The target is a histidine kinase from Eubacteriales, possibly a single domain of it: MREDKSMLETLEQWGCETEKTMERFLDDKEFYQECYDLFIGGEGLEHLKCELDEGRITDAFVNAHGMKGTASNLGLVPIANILSKIVEPLRAGKTDGVMEQYDQLCEIWKKYATLCKNN

The starting binder is a nanobody, numbered sequentially along its chain: QVQLQESGGGLVQPGGSLRLSCAASGFTLSSRIIRWYRQAPGEEREFVAFIRSSDGTTNYADSVKGRFTISRDNGKNTLYLQMNSLKPEDTAVYFCVAVDPGFRISWGQGTQVTVSS

Folding the sequences together gives this model.
Amino acid sequence: MREDKSMLETLEQWGCETEKTMERFLDDKEFYQECYDLFIGGEGLEHLKCELDEGRITDAFVNAHGMKGTASNLGLVPIANILSKIVEPLRAGKTDGVMEQYDQLCEIWKKYATLCKNN
Amino acid sequence: QVQLQESGGGLVQPGGSLRLSCAASGFTLSSRIIRWYRQAPGEEREFVAFIRSSDGTTNYADSVKGRFTISRDNGKNTLYLQMNSLKPEDTAVYFCVAVDPGFRISWGQGTQVTVSS
């Protein structure tokens, strides 16, 4: 069956960096898909929510900062941009506006989850 | 800082065997996804095998399945690729690739395997 629109075409349309990302992943689409599924299908959002709800700002910062780095390595620019808006207040020990950005992160995450193969 | 060093390549006759090693420094192999790739002259890189550190899951390219076995020795921080029943089409530079939890990719310079009658 012919697929009209690939995962990479969709990610590019969403503003992601695909060309240099695939070079980093040795042009191995199955390898990239596996790593994508592990990140997007992982527990990062749930853990970040718990840390924010419990006021554990340092833990939330470490988590969000790591998630941003991972998103960048996977070329997921829109996700990395939202995470930057979470990371910077948390770096300063502040939570103003963070939950609004977290809610936006959850919405974009739902969109990105549609490209996971086992979801 | 993260370094991978392949060894064990060489010249072997068809039907022969070689065991490749990938020694890691600057990180612990048990916490990584490790993959073997190969590249023949004038060809694109080809996936060969992987082992996932978290559950020991292995996978092989169809062209090598049943002939190659990937394994690791965490005590020596070393990954192995046992290559049996070698064929001329297995001739390539073989290199290992490590993927950390943040999905950064590191690889070595490779080791040459030549299968020739």

All structures and effects described here are computed, not measured, and each outcome reflects how a prediction rates the interface.

What does S54→R do in the binder's CDR2? It is predicted to be harmless. Neither serine nor arginine makes a lasting contact with the target, so the added charge appears to have no partner. The starting sequence remains the working design, against which each new variant is compared.

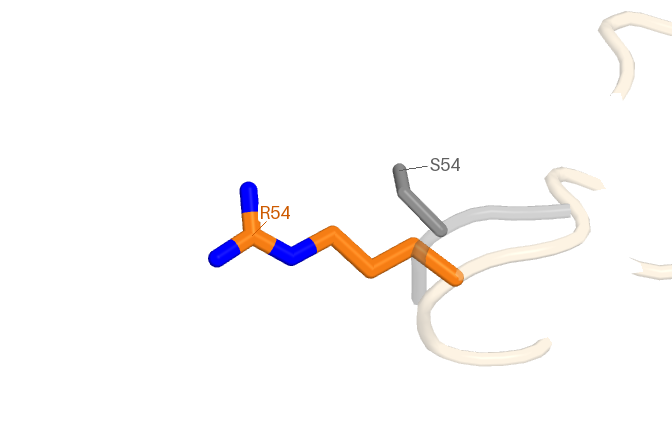
S54→R, with no target residue near enough to draw; close-ups show old side chains in gray, new ones in orange and target residues in blue. These views use one predicted model apiece and draw its polar contacts as dashes; the text follows the consensus of the predictions, so the two can differ.

How does the binder fare with R52→E + F103→S, in CDR2 and CDR3? The prediction is that this pair is very harmful, and no reliable pose emerges. Binder F103 packs against C35, L38 and T70 on the target's helices, a patch serine is probably too small and polar to cover. Binder R52 grazes target E34, which a glutamate could repel. Either mutation may be responsible, and both are dropped.

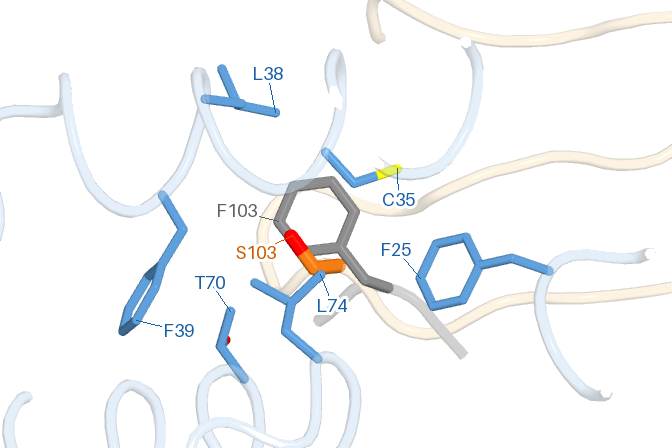
F103→S beside target F25, C35, L38, F39, T70 and L74.

What about I33→V + I105→F, in CDR1 and CDR3? This variant is predicted to be harmful and is discarded. Binder I33 only brushes target L38, while I105 rests against the target's F25 and F31. Both replacements are hydrophobic, so shape may be the problem, but without a dependable pose the cause stays open.

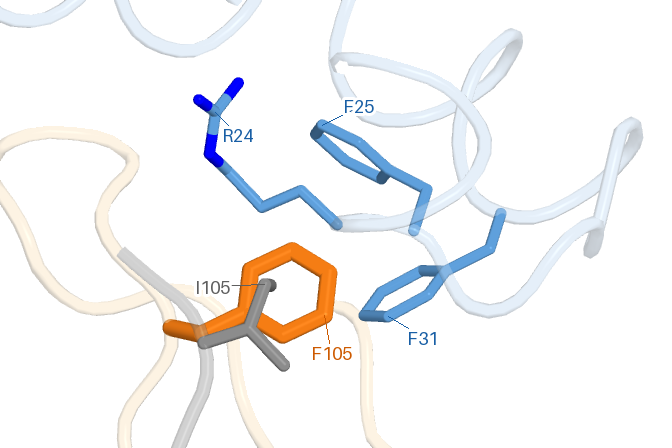
I105→F near target R24, F25 and F31.

What happens with V97→I + F103→W, both in CDR3? A harmful effect is predicted, so neither is kept. Binder V97 sits against L26 in a target loop, and F103 against the helical patch around target L38. Both mutations add bulk where side chains already meet, which could crowd the interface, though the variant's placement is too uncertain to show this.

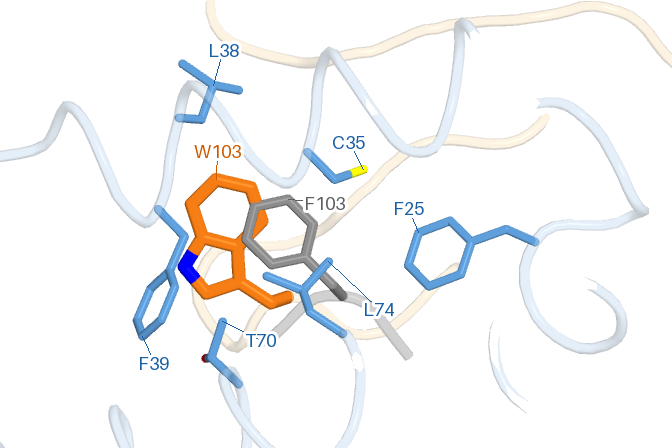
F103→W among target F25, C35, L38, F39, T70 and L74.

How does R52→K + I105→D turn out? It is predicted to be very harmful, with no trustworthy pose, and is set aside. Lysine preserves the binder's positive charge near target E34. Aspartate is the more drastic change, putting a negative charge where isoleucine meets the rings of target F25 and F31. That makes it the likelier culprit, although this pair cannot prove it.

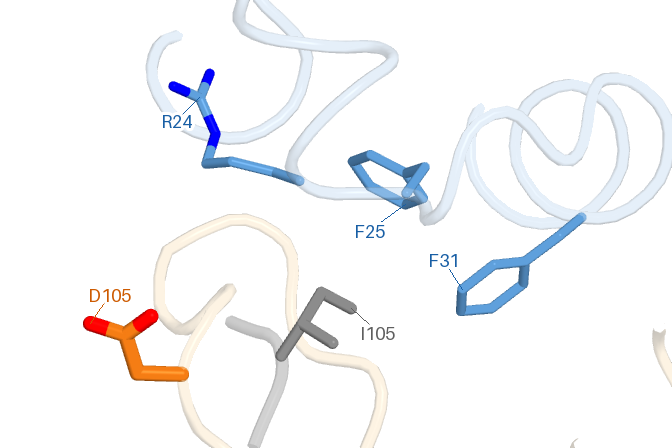
I105→D overlaid on the working design's pose, with target R24, F25 and F31.

What comes of R35→W + V99→Y, in CDR1 and CDR3? The two together are predicted to be harmful and are not retained. Binder R35 forms salt bridges with target D28 and E34, and both it and V99 lean on target F31. Tryptophan cannot form those bridges, and two large rings may not fit around F31. The complex is no longer modelled with confidence.

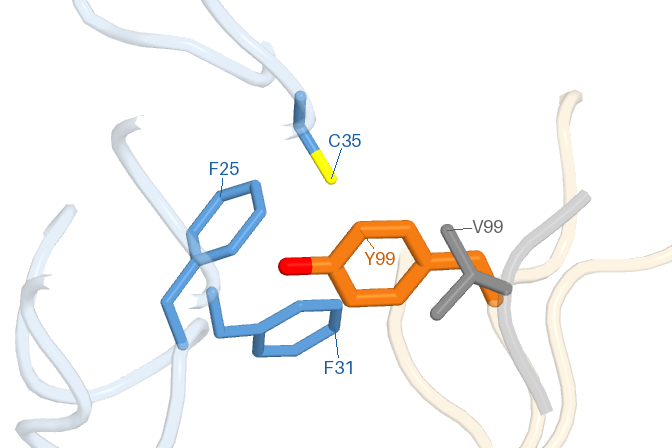
V99→Y overlaid on the working design's pose, with target F25, F31 and C35.

What does I105→D do alone? It too is predicted to be very harmful, leaving no credible pose, so the large loss seen with R52→K + I105→D does not require the lysine. Burying a carboxylate against target F25 and F31 would strip away its water and offer no opposite charge in return. Isoleucine stays.

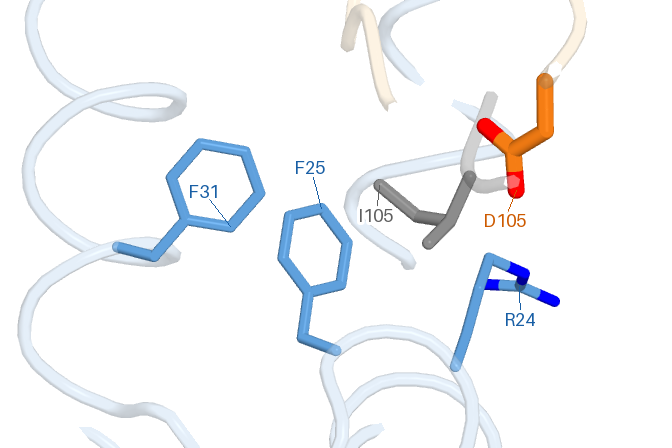
I105→D next to target R24, F25 and F31.

How does the binder respond to L29→E + G102→Y, in CDR1 and CDR3? This pair is predicted to be helpful. Binder position 29 has no stable contact before or after. At position 102, tyrosine keeps the backbone hydrogen bond to target N73 and adds packing against target G66, whose lack of a side chain can let a ring lie close to the helix. That is a plausible source of the gain, though neither mutation is tested alone. Both enter the working design.

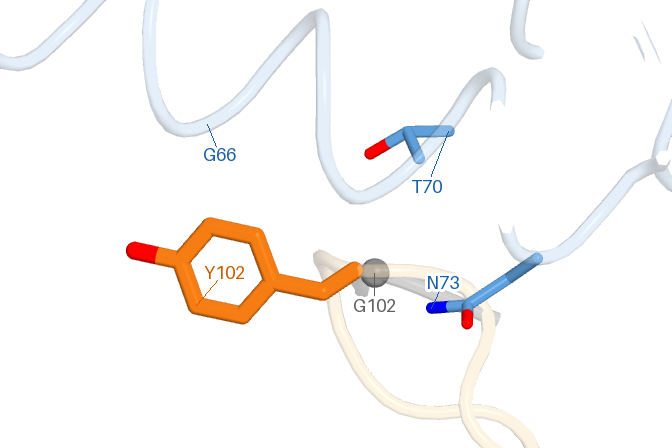
G102→Y with target G66, T70 and N73.

What is the effect of F50→L in CDR2? It is harmless, according to the prediction. Phenylalanine and leucine each make only glancing contact with target E34, so the ring seems to contribute little here. With nothing gained, the binder keeps F50.

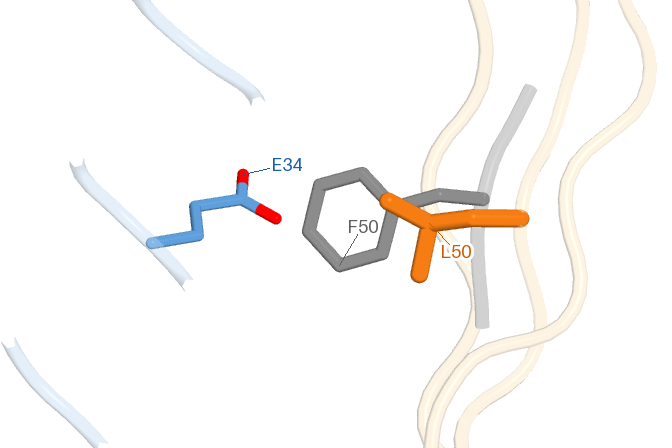
F50→L beside target E34.

Where does V99→T + R104→G leave CDR3? The variant is predicted to be very harmful and cannot be placed reliably. In the working design, V99 packs against target F31 and C35, while R104 just reaches target N73. Threonine brings a hydroxyl into a nonpolar contact, and glycine may loosen the binder loop. Their shares of the loss are unknown, and neither goes forward.

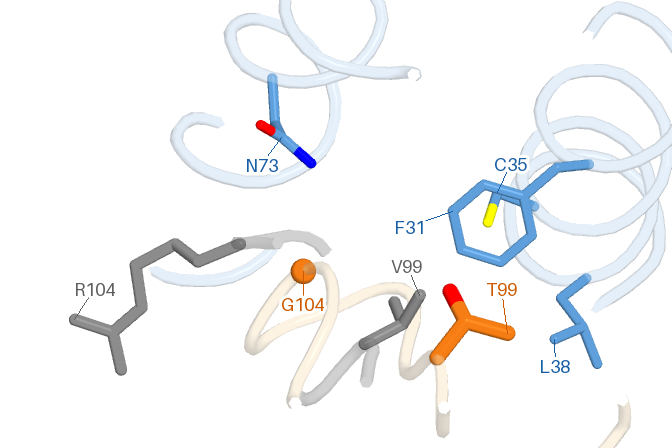
V99→T + R104→G with target F31, C35, L38 and N73.

What follows from I33→W + R35→M, both in CDR1? These are predicted to be harmful and are dropped. Methionine still lies against target F31 but gives up arginine's salt bridge to target D28. Tryptophan touches target C35 and L38, where isoleucine touched E34 and L38. Binder V97, V99 and F103 also lose their contacts with target F31, C35 and F39, respectively, suggesting that the disturbance spreads into CDR3.

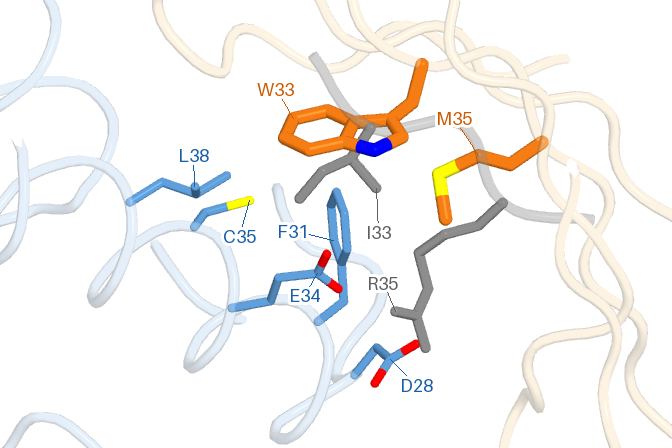
I33→W + R35→M with target D28, F31, E34, C35 and L38.

And R35→D + P101→V, in CDR1 and CDR3? Here the predicted effect is very harmful, with no convincing pose. Aspartate replaces the binder's salt bridge to target D28 with a like charge that would be expected to repel it. Binder P101 hardly contacts target T70, but losing proline's rigidity could matter too. The working design is unchanged.

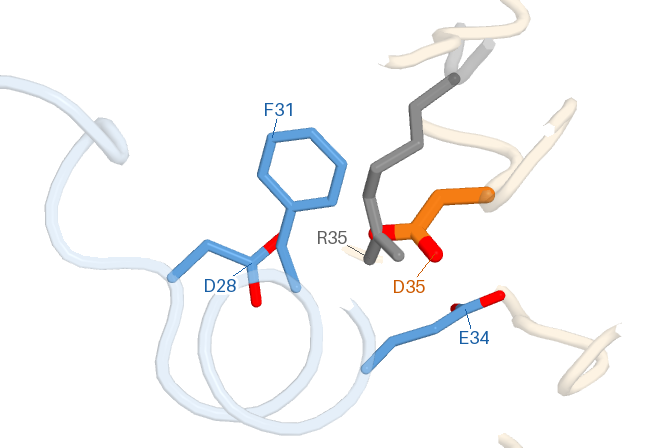
R35→D near target D28, F31 and E34.

What does F103→M do in CDR3? It is predicted to be helpful and joins the working design. Methionine retains the packing against target C35, L38 and T70, and trades target F39 for L74. Its flexible, nonpolar chain may follow this surface between helices better than a rigid ring does. As a lone mutation, it can take the credit.

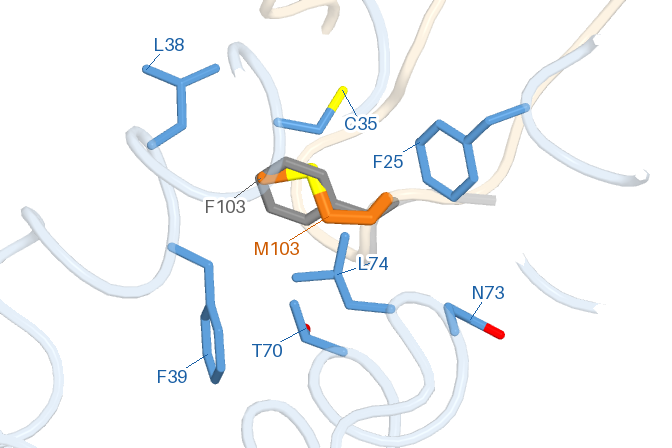
F103→M among target F25, C35, L38, F39, T70, N73 and L74.

How about F50→Y + N59→K in CDR2? The prediction finds this pair harmless. Binder F50 now packs against target E34, and tyrosine does the same, with no new hydrogen bond evident. Binder position 59 has no consistent contact as either residue. Neither mutation is adopted.

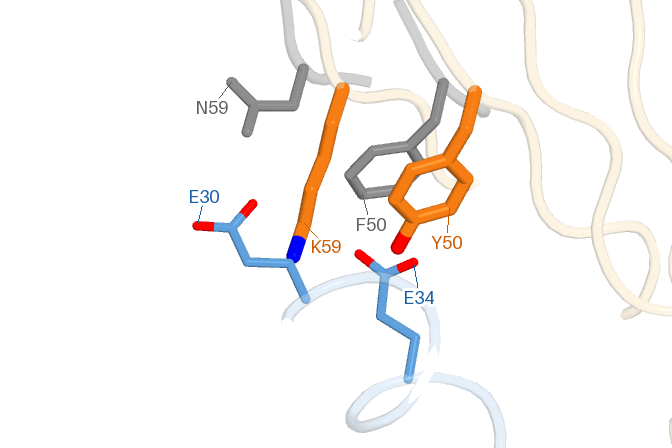
F50→Y + N59→K with target E30 and E34.

What results from T57→R + V99→A, in CDR2 and CDR3? The combination is predicted to be helpful, and both mutations pass into the working design. Binder position 57 makes no persistent contact either way, while alanine keeps valine's contact with target F31 and loses the one with C35. The contacts do not explain the gain. A smaller side chain might let its neighbors settle closer, or arginine might favor this acidic target from a distance.

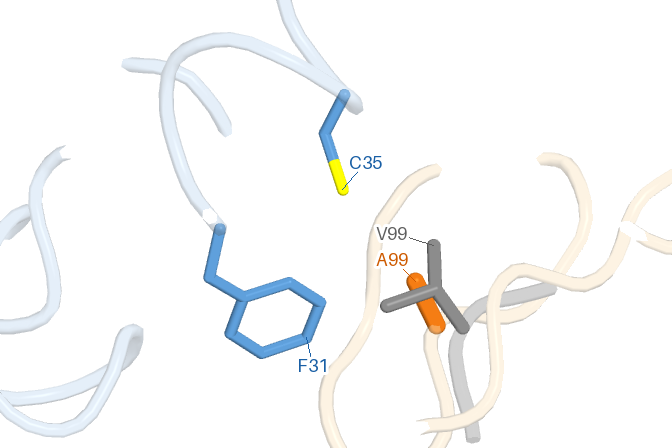
V99→A beside target F31 and C35.

What about I34→V + S54→R, in CDR1 and CDR2? A harmless result is predicted. Binder position 34 has no regular contact with the target as either residue. R54 now skims target L38 and the terminal N119, apparently too lightly to matter. The working design stays as it is.

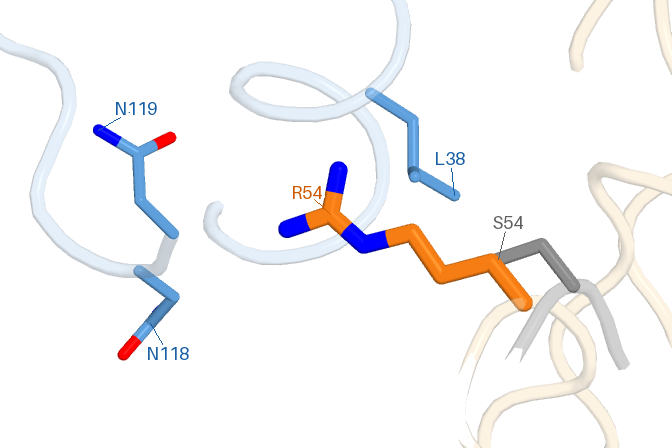
S54→R with target L38, N118 and N119.

How does I33→L fare in CDR1? It is predicted to be harmful, so isoleucine is kept. By now binder I33 nestles against target F31, E34, C35 and L38, whereas leucine reaches only L38. The binder's framework R45 also loses its hydrogen bond to the backbone of target L26. Since the two side chains are isomers, the position of the branch probably decides the fit.

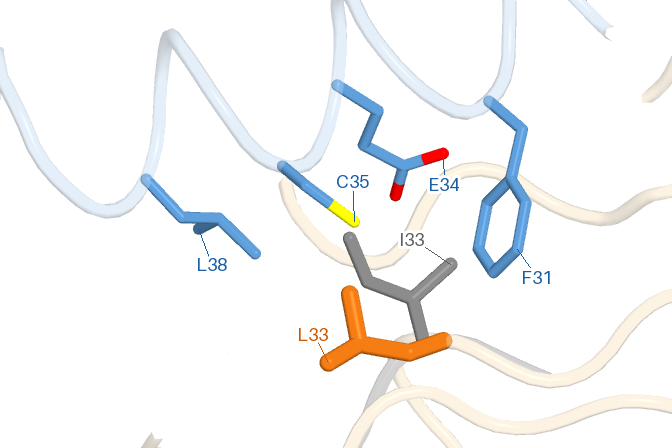
I33→L with target F31, E34, C35 and L38.

What do R35→S + Y102→K do, in CDR1 and CDR3? Together they are predicted to be very harmful, and the pose becomes uncertain. Serine lacks the charge and reach that let binder R35 pair with target D28 and lie against F31. Lysine could keep the backbone hydrogen bond to target N73 but has no ring to lay over G66. Either loss may contribute, and neither mutation is kept.

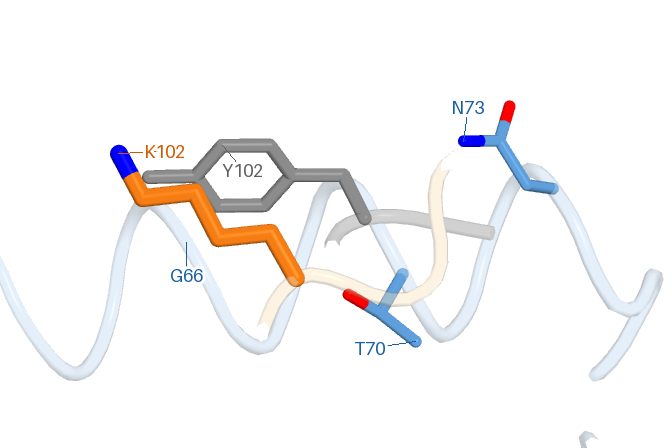
Y102→K near target G66, T70 and N73.

What happens with M103→Y + I105→Y in CDR3? This variant is predicted to be very harmful, yields no dependable pose and is discarded. Binder M103 packs against target C35, L38, T70 and L74, and I105 against target F25 and F31. Tyrosine brings a stiff ring and a hydroxyl to each largely nonpolar site, and either or both may fit poorly.

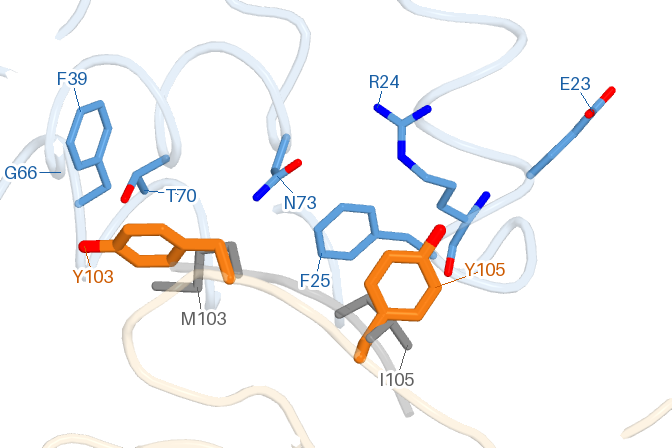
M103→Y + I105→Y overlaid on the working design's pose, with target E23, R24, F25, F39, G66, T70 and N73.

The best design carries L29→E + T57→R + V99→A + G102→Y + F103→M. It is predicted to be far better than the start, and its interface is modelled with confidence.

Its sequence is: QVQLQESGGGLVQPGGSLRLSCAASGFTESSRIIRWYRQAPGEEREFVAFIRSSDGRTNYADSVKGRFTISRDNGKNTLYLQMNSLKPEDTAVYFCVAADPYMRISWGQGTQVTVSS

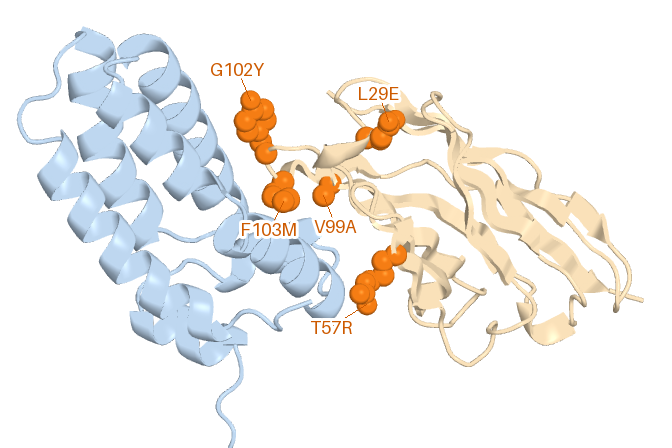
The final complex, with the target in pale blue, the binder in pale orange and the mutated side chains as orange spheres.

Against this target, the predictions favor closely fitting aliphatic side chains on the hydrophobic helical surface. Binder I33 covers target F31 through L38, M103 spans target C35, L38, T70 and L74, and I105 meets target F25 and F31. Binder V97 and the small A99 add packing on target F31. Y102 lies over target G66 while its backbone bonds to N73, though it and A99 each arrive alongside another mutation.

On the polar side, the predictions favor arginines at binder positions 35 and 52, forming salt bridges with target D28 and E34. Framework Y37 hydrogen-bonds to target D28, and R45 to the backbone of target L26. Binder positions 34, 50, 54 and 59 tolerate the changes tried without gain.

The clearest things to avoid are aspartate at binder position 105 and leucine at 33, each predicted to be harmful alone. Variants that replace R35, or introduce new aromatic rings at 33, 99, 103 or 105, also fare worse, although each includes a second mutation that may share the blame.